# Nanobody design against a TetR family transcriptional regulator

The site on this TetR family transcriptional regulator posed a mixed chemical problem: its helices carried nonpolar side chains among acidic and basic ones. A binder had to cover the greasy surface without burying those charges unpartnered. All structures and binding effects described here were computed, not measured.

Target: MSTIPEAQTEAVIKEKAKSLFFQKGFLNATTQEIADEAGVNRALIHYYFRSRDQLMDTLLEEAVNEKREKARAVLSSALPFREKISLYIDIVVEYGLKYPFLENFIITETARNPEKVKVLCQTKIKSSDLIRKDLEEEIAKGRLLPITAEHFVINLISLCNYPLLAKTVLQNMHGMSDTAYRKFLQDRKEIIYHAIFHEPLPRITRKEEHPHHPKPAKQ

Starting nanobody: QVQLVESGGGVVQPGRSLRLSCAASGFTFDEYNMGWYRQAPGKQRELVASIYSDGITKNYADSVKGRFTISRDNSKNTMYLQMNSLKPEDTAVYYCATYVFTGPKLERYWGQGTQVTVSS

The predicted pose of the binder on its target:
């Protein structure tokens, strides 16, 4: 495995830096602090990434793109609309438990450097466009009150992301330990789904008032 | 090729317990969330419980909260459902499921199912 040492070292530096930035919230961690965490000489960080800021940008772009690709795959799938939204909430909760400070950093970076909005926030296909047909069908059938796809997506994102953005505030206001905060996040999916659809998760056994509910996966 | 195989179903009296297992192969099990679904005769398939890849974050249907426990062992590529205090309305075929990302696509996979019958 002598041909992997550099790639393995680069990956270790990335993993430790992600932990410092997005898990622990040390957004101002220095290259020396990252090197100490990774168990490497600081010169290797400069060798692979040139600067702390370039390392940070690389990691942020990778995390944003990974989350975005999963969300797009879900919203563009052939799954029933309510199942898509349920899975979208899973993506946001999962990333929030793994990287609680990622969303805070995205907002901070785009506020400091507005030119980064294009890199961090721009997509080829908007989430609202992916769900517009499904949403209009739900509204036409009387299962949702009228709302634009754009506002539907903002409501969903807001419900998902606020507890992540406000982690420290919520913990201090309510006396929550990290364990209690994780339990709070774990409970959010059902609450968000109900706020969007006015239905408990997971309901496919309601009476025939919803004949277009998701088909059981016979296929 | 993704494969999910359920086991542990059977016929039991109300109040008893069963433990279901789902053996998974053909994908990186520890990267994907897993779920148990059930389908009673003449009814639609419903979510019973789900568990994230972290093995910690879990969701339960209201009808099973406090009675059923989902878990996973990522070293054995196996998910479990411990079903306590079984009731006749728990009678169903139980399926394990996952959603796997293949590039820009999401695909849903099911096992073949295992029958649970709670006879009163």
């Amino acid at each position: 495995m002598s041909t992997i040492p550099e790639a393995q070292t680069e990956a270790v530096i990335k993993e430790k830096a992600k932990s410092l930035f997005f898990q622990k919230g040390f957004l101002n961690a220095t290259t020396q602090e990252i090197a100490d965490e990774a168990g490497v000489n600081r010169a290797l960080i400069h060798y692979y990434f040139r600067s702390r800021d370039q390392l940070m940008d690389t990691l942020l772009e990778e995390a944003v793109n990974e989350k975005r690709e999963k969300a797009r795959a879900v919203l563009s799938s052939a799954l029933p609309f309510r199942e898509k939204i349920s899975l979208y909430i899973d993506i946001v909760v999962e990333y929030g438990l793994k990287y609680p400070f990622l969303e805070n950093f995205i907002i901070t970076e785009t506020a400091r450097n507005p030119e980064k909005v294009k890199v961090l926030c721009q997509t080829k296909i908007k989430s609202s466009d992916l769900i517009r047909k499904d949403l209009e069908e739900e509204i036409a059938k009387g299962r949702l009150l009228p709302i634009t796809a754009e506002h539907f997506v903002i409501n969903l994102i807001s419900l998902c992301n606020y507890p992540l953005l406000a982690k420290t505030v919520l913990q201090n206001m309510h006396g929550m330990s990290d364990t209690a905060y994780r339990k709070f996040l774990q409970d959010r999916k059902e609450i968000i789904y109900h706020a969007i659809f006015h239905e408990p998760l997971p309901r496919i056994t309601r009476k025939e008032e919803h004949p277009h509910h998701p088909k059981p996966a016979k296929q | 090729q993704v494969q999910l195989v359920e086991s542990g179903g059977g016929v039991v009296q109300p109040g008893r317990s069963l433990r279901l297992s789902c053996a998974a192969s053909g994908f990186t099990f520890d990267e994907y969330n897993m779920g148990w679904y059930r389908q009673a005769p003449g009814k639609q398939r419903e979510l019973v419980a789900s568990i994230y890849s972290d093995g910690i974050t879990k969701n339960y249907a209201d009808s099973v909260k406090g009675r059923f426990t989902i878990s996973r062992d990522n070293s054995k590529n196996t998910m479990y459902l411990q079903m306590n205090s079984l009731k006749p309305e728990d009678t169903a075929v139980y399926y394990c499921a996952t959603y796997v990302f293949t590039g820009p696509k999401l695909e849903r996979y099911w096992g073949q199912g295992t029958q649970v019958t709670v006879s009163s």

Numbering is sequential along each chain, not by an antibody scheme. Each variant changed the best nanobody so far, called the baseline.

## 1. N33Y + Y99M + P104E

Tyr99 in CDR3 lay against target Leu79, Glu83 and Leu87, hydrogen-bonding to Glu83. Asn33 in CDR1 grazed target Asp90 and Glu94, and Pro104 in CDR3 grazed target Ala73. The predicted effect was strongly negative, leaving no reliable binding mode. Losing the tyrosine's contacts may have contributed, but no change was isolated.

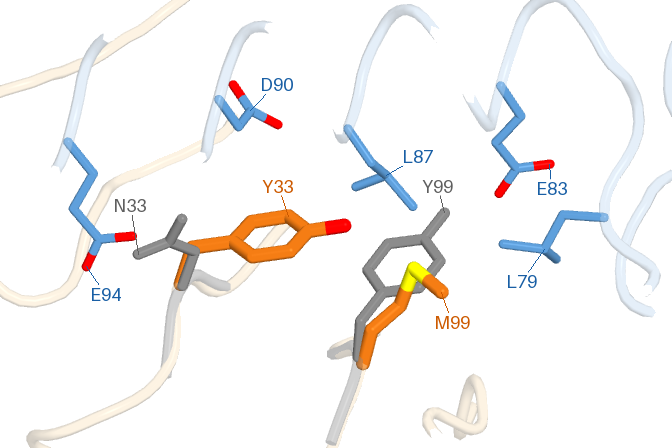
Y99M + N33Y on the baseline pose, with old side chains gray, new ones orange, and target Leu79, Glu83, Leu87, Asp90 and Glu94 blue. Each close-up shows one of several predicted models, with close polar atoms joined by dashes; some don't hold up in repeat predictions, and the text doesn't count them.

## 2. Y99L + V100I

Leucine removed the ring and hydroxyl that Tyr99 offered target Glu83, while neighboring Val100 had no lasting contact. The pair was predicted to be highly damaging. The complex was too uncertain for its contacts to explain why.

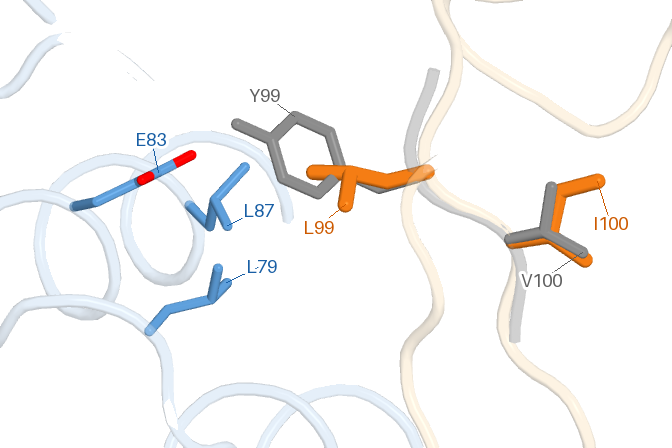
Y99L + V100I beside target Leu79, Glu83 and Leu87.

## 3. L106V

Leu106 in CDR3 rested on target Ala73 and Val74. By the model, the valine variant was more likely to bind, and it became the baseline. Val106 kept the Val74 contact, the nanobody shifted, and its framework Arg45 reached target Ile204. The shorter nonpolar side chain probably allowed a better overall seating.

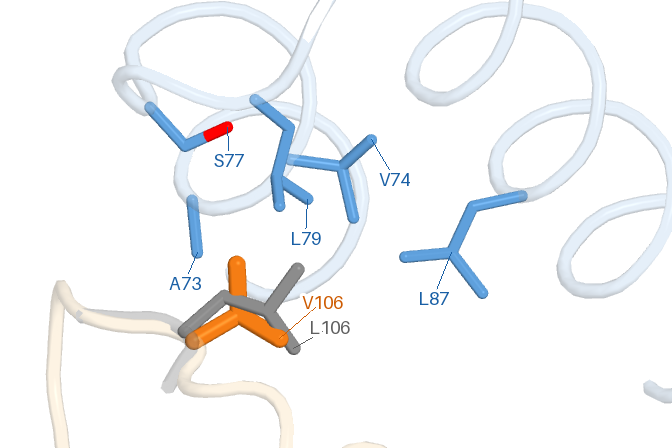
L106V with target Ala73, Val74, Ser77, Leu79 and Leu87.

## 4. I56N

Ile56 in CDR2, which had no persistent target contact, became a polar amide. The predicted effect was strongly negative, and the nanobody could not be placed reliably. Direct contacts did not explain this; isoleucine may have supported the loop's shape.

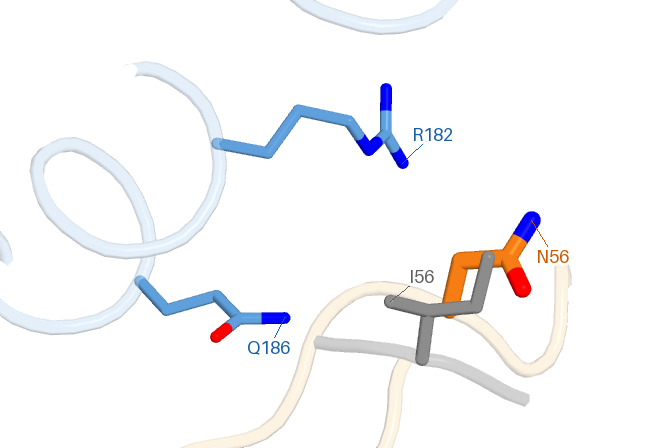
I56N near target Arg182 and Gln186.

## 5. Y52L + S53I + F101W

In CDR2, Tyr52 hydrogen-bonded to target Asp90 and lay across Asp90, Val93, Glu94 and Leu97, while Ser53 brushed target Glu94. Phe101 in CDR3 covered target Lys70, Ala73 and Val74. This variant was far less likely to bind, by the model, and had no dependable pose. Reshaping two aromatic contacts at once plausibly spoiled the fit.

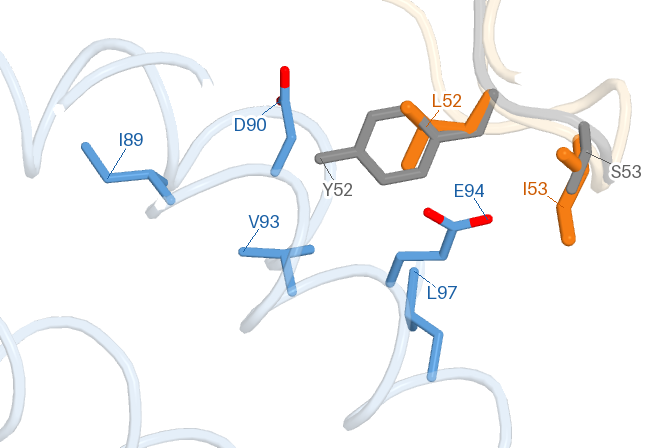
Y52L + S53I on the baseline pose, with target Asp90, Val93, Glu94 and Leu97.

## 6. Y52F + T57N + F101H

Tyr52 lost the hydroxyl that bonded to target Asp90. Thr57, against target Leu97, and Phe101, over target Lys70, Ala73 and Val74, both became more polar. The set was predicted to be severely damaging, with no clear docking. The missing hydrogen bond or poorer nonpolar packing could have been responsible.

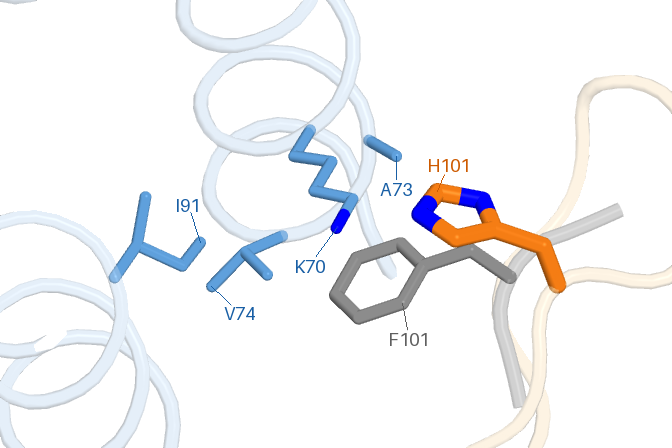
F101H on the baseline pose, with target Lys70, Ala73, Val74 and Ile91.

## 7. I56A

Ile56, still without a steady partner, was trimmed to a methyl side chain. The predicted effect was strongly negative. The Ala56 backbone bonded to target Gln186, but the nanobody moved, parting its Arg45 from target Ile204 and its Tyr99 from target Glu83. Together with I56N, this suggested that nonpolar bulk here helped position the binder.

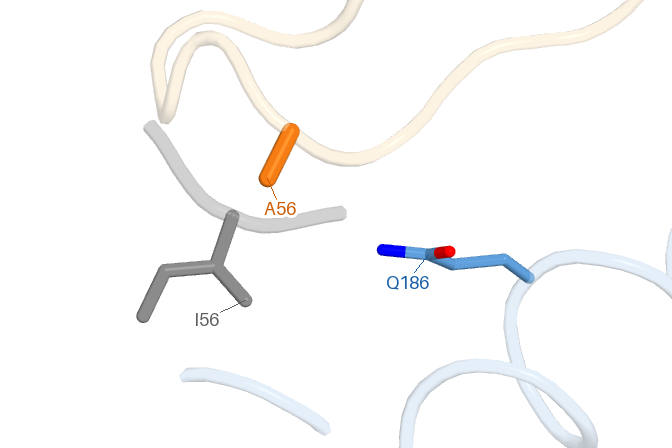
I56A beside target Gln186.

## 8. N59I

Asn59 in CDR2 leaned on target Lys189. With isoleucine, the nanobody was much less likely to bind, by the model, and its placement was uncertain. A branched hydrocarbon probably suited this charged neighborhood less than a small amide did.

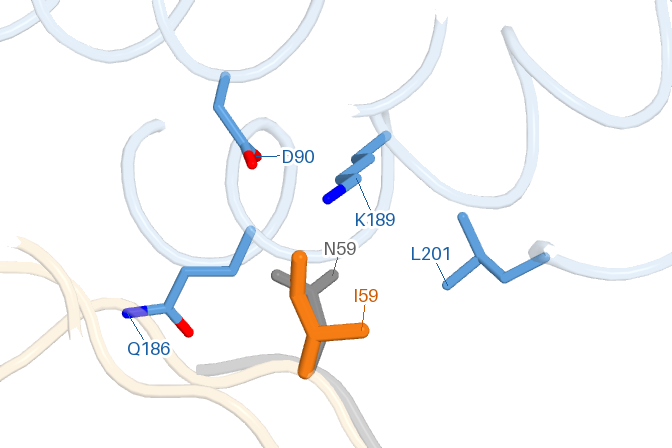
N59I on the baseline pose, with target Asp90, Gln186, Lys189 and Leu201.

## 9. D54Y

Asp54 in CDR2 had no regular contact with the target. Tyrosine was predicted to be very damaging and yielded no trustworthy complex. Contacts offered no explanation, though aspartate often stabilizes tight turns.

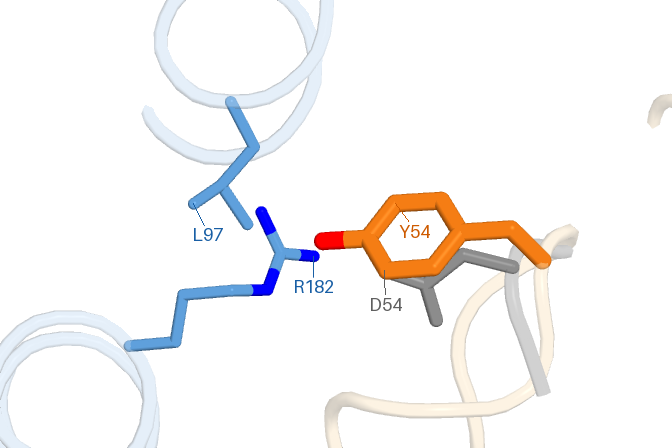
D54Y on the baseline pose, near target Leu97 and Arg182.

## 10. N33L + V100I + P104S

Asn33 now hydrogen-bonded to target Glu94, Val100 had no stable contact, and Pro104 skimmed target Ala73. The predicted effect was positive, and all three changes entered the baseline. Leu33 settled against target Asp90 and framework Tyr37 met target Ile204, while Ile100 and Ser104 added no contacts. The extra packing may have helped, though credit could not be assigned to one change. The acceptance of V100I pointed toward Y99L as the problem in variant 2.

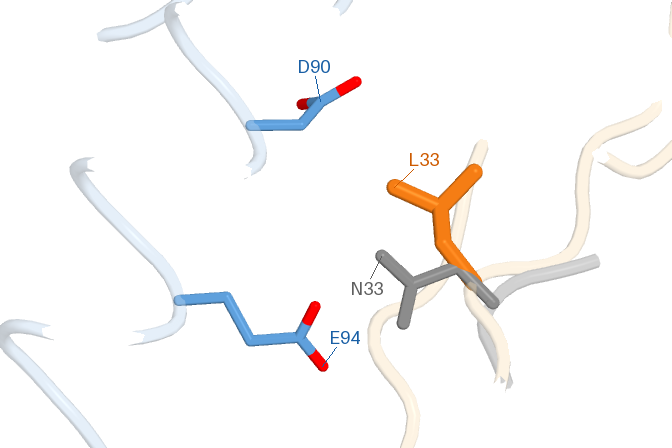
N33L with target Asp90 and Glu94.

## 11. Y52W + V106Y

Both Tyr52, on the target helix from Asp90 to Leu97, and Val106, on target Val74, were enlarged. By the model, binding became far less likely, and no credible pose emerged. Crowding at either site, or loss of the bond to Asp90, was a plausible cause.

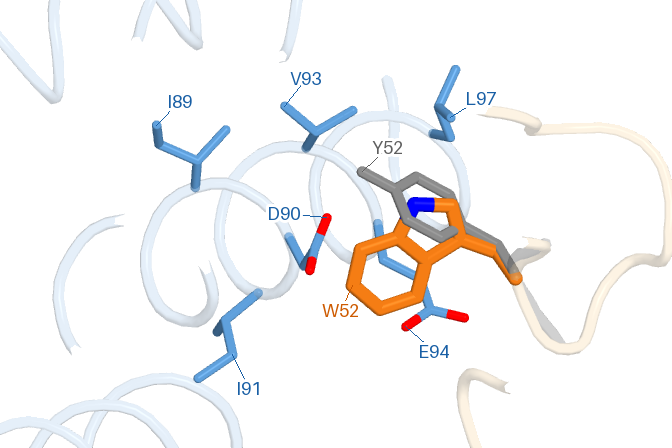
Y52W on the baseline pose, with target Asp90, Val93, Glu94 and Leu97.

## 12. Y32F + Y99N

Tyr32 in CDR1 had no sustained contact, whereas Tyr99 still touched target Leu79 and Leu87 and bonded to Glu83. The pair was predicted to be advantageous and was carried forward.

In a shifted pose, Phe32 lay against target Leu87, Asp90, Ile91 and Glu94, and Asn99 retained only Leu87. The binder's backbone gained hydrogen bonds from Leu33 to target Glu94 and from Ile56 and Lys58 to target Gln186. Its Asp62 lost a backbone bond to target Glu190, and its Arg108 lost packing against target Glu83. Shrinking residue 99 may have made room for a ring that, without its hydroxyl, was easier to bury.

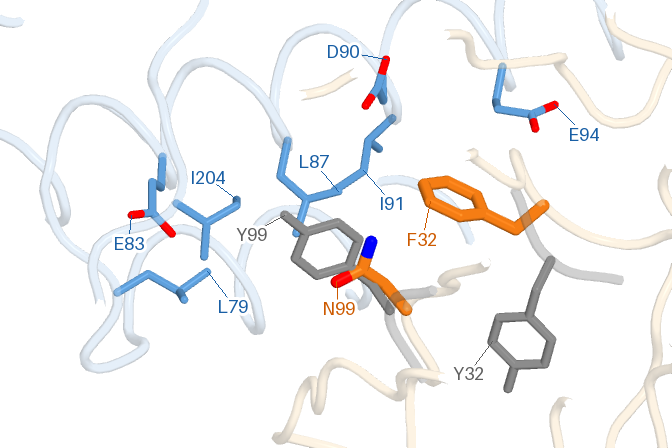
Y32F + Y99N with target Leu79, Glu83, Leu87, Asp90, Ile91 and Glu94.

## 13. L33N + G103W + Y109W

Leu33 touched target Asp90 and bonded through its backbone to Glu94. In CDR3, Gly103 and Tyr109 only brushed target Glu69 and Lys218, respectively. The predicted effect was strongly negative, with no settled binding mode. Lost leucine packing, lost glycine flexibility or the two bulky indoles could each have contributed.

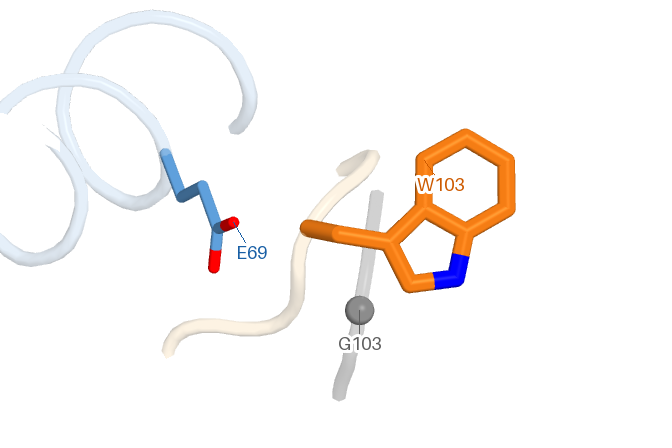
G103W on the baseline pose, near target Glu69.

## 14. N59Y

Asn59 now hydrogen-bonded to the backbone of target Lys189. Tyrosine was predicted to be highly damaging. It bonded to target Glu190 and touched Leu201, but binder Lys58 and Tyr60 lost their backbone bonds to the target's Gln186–Asp187 loop. As with N59I, a bulkier side chain apparently fitted poorly where the two backbones met.

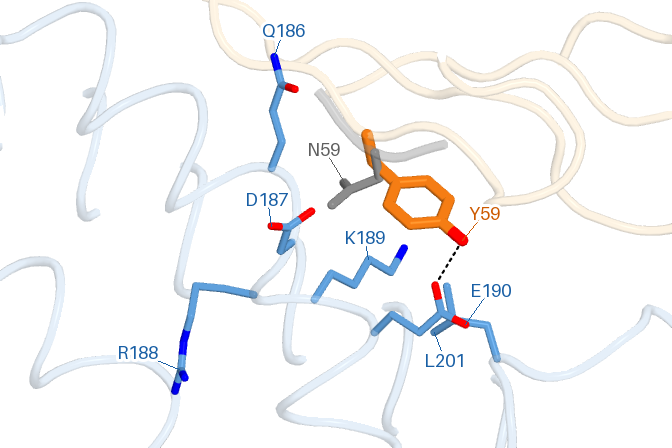
N59Y with target Gln186, Asp187, Lys189, Glu190 and Leu201.

## 15. F32Y + R108E

Phe32 sat on the target patch around Leu87 and Ile91, and Arg108 in CDR3 formed a salt bridge with target Glu83. The variant was much less likely to bind, by the model, and lacked a reliable pose. Charge reversal probably repelled Glu83, and the restored hydroxyl may have been costly to bury, but the two effects were not separated.

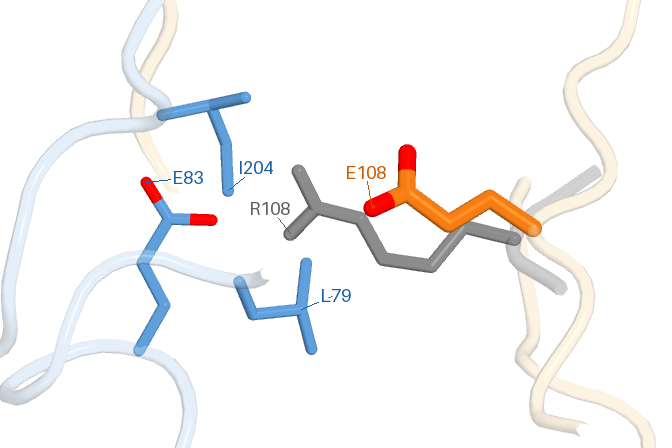
R108E on the baseline pose, with target Leu79, Glu83 and Ile204.

## 16. Y52F

This change removed only the Tyr52 hydroxyl, the hydrogen-bond partner of target Asp90. Its predicted effect was strongly negative, leaving the complex poorly defined. Since the ring remained, that bond was probably a key anchor, consistent with every earlier replacement of Tyr52.

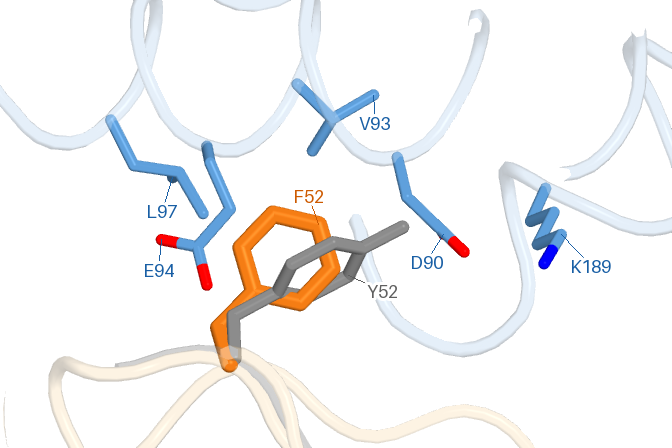
Y52F on the baseline pose, with target Asp90, Val93, Glu94 and Leu97.

## 17. I56E + K105M

Ile56 now rested on target Arg182 and bonded through its backbone to Gln186, while Lys105 in CDR3 grazed target Ala73. The pair was predicted to be damaging. Glu56 formed a salt bridge with Arg182, and Met105 stayed marginal. Binder Tyr60 gained contact with target Gln186, but binder Lys58 lost its backbone bond to it. The new charge pair apparently did not make up for the disturbed backbone contacts.

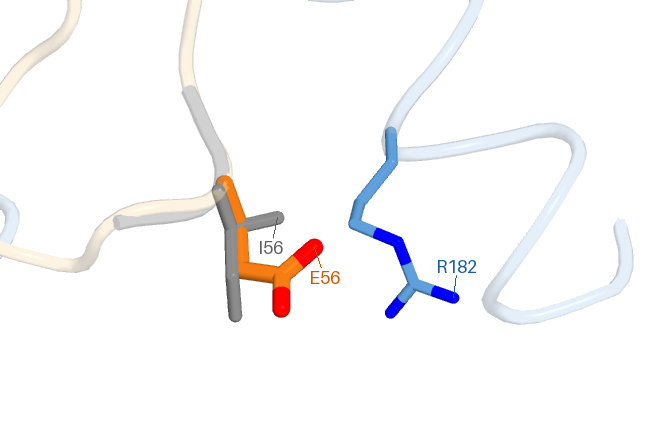
I56E beside target Arg182.

## What the target wanted from a binder

The best design was variant 12, carrying Y32F + N33L + Y99N + V100I + P104S + L106V. By the model, it was far more likely to bind than the starting nanobody, and its interface was confidently predicted.

Final nanobody: QVQLVESGGGVVQPGRSLRLSCAASGFTFDEFLMGWYRQAPGKQRELVASIYSDGITKNYADSVKGRFTISRDNSKNTMYLQMNSLKPEDTAVYYCATNIFTGSKVERYWGQGTQVTVSS

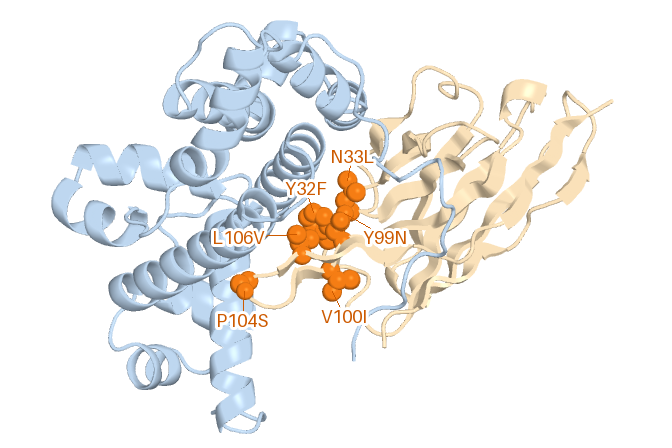
The final complex, with the target pale blue, the binder pale orange and side chains that differ from the start as orange spheres.

On the target's helices, the predictions favored binder Tyr52, with its hydroxyl on target Asp90, supported by nonpolar Phe32, Leu33 and Phe101 and a compact Val106. Asn99 was favored together with Phe32. Near target Gln186 to Lys189, they favored nonpolar Ile56 and small, polar Asn59 in the binder, with the backbone hydrogen bonds intact. At the edges, binder Arg108 paired with target Glu83, and framework residues enclosed target Ile204.

The predictions disfavored replacing binder Tyr52, Asp54, Ile56 or Asn59 with the residues tried, as well as combinations that put larger aromatics into CDR3 or an acid opposite target Glu83. They also argued against gaining one side-chain contact at the cost of existing backbone hydrogen bonds.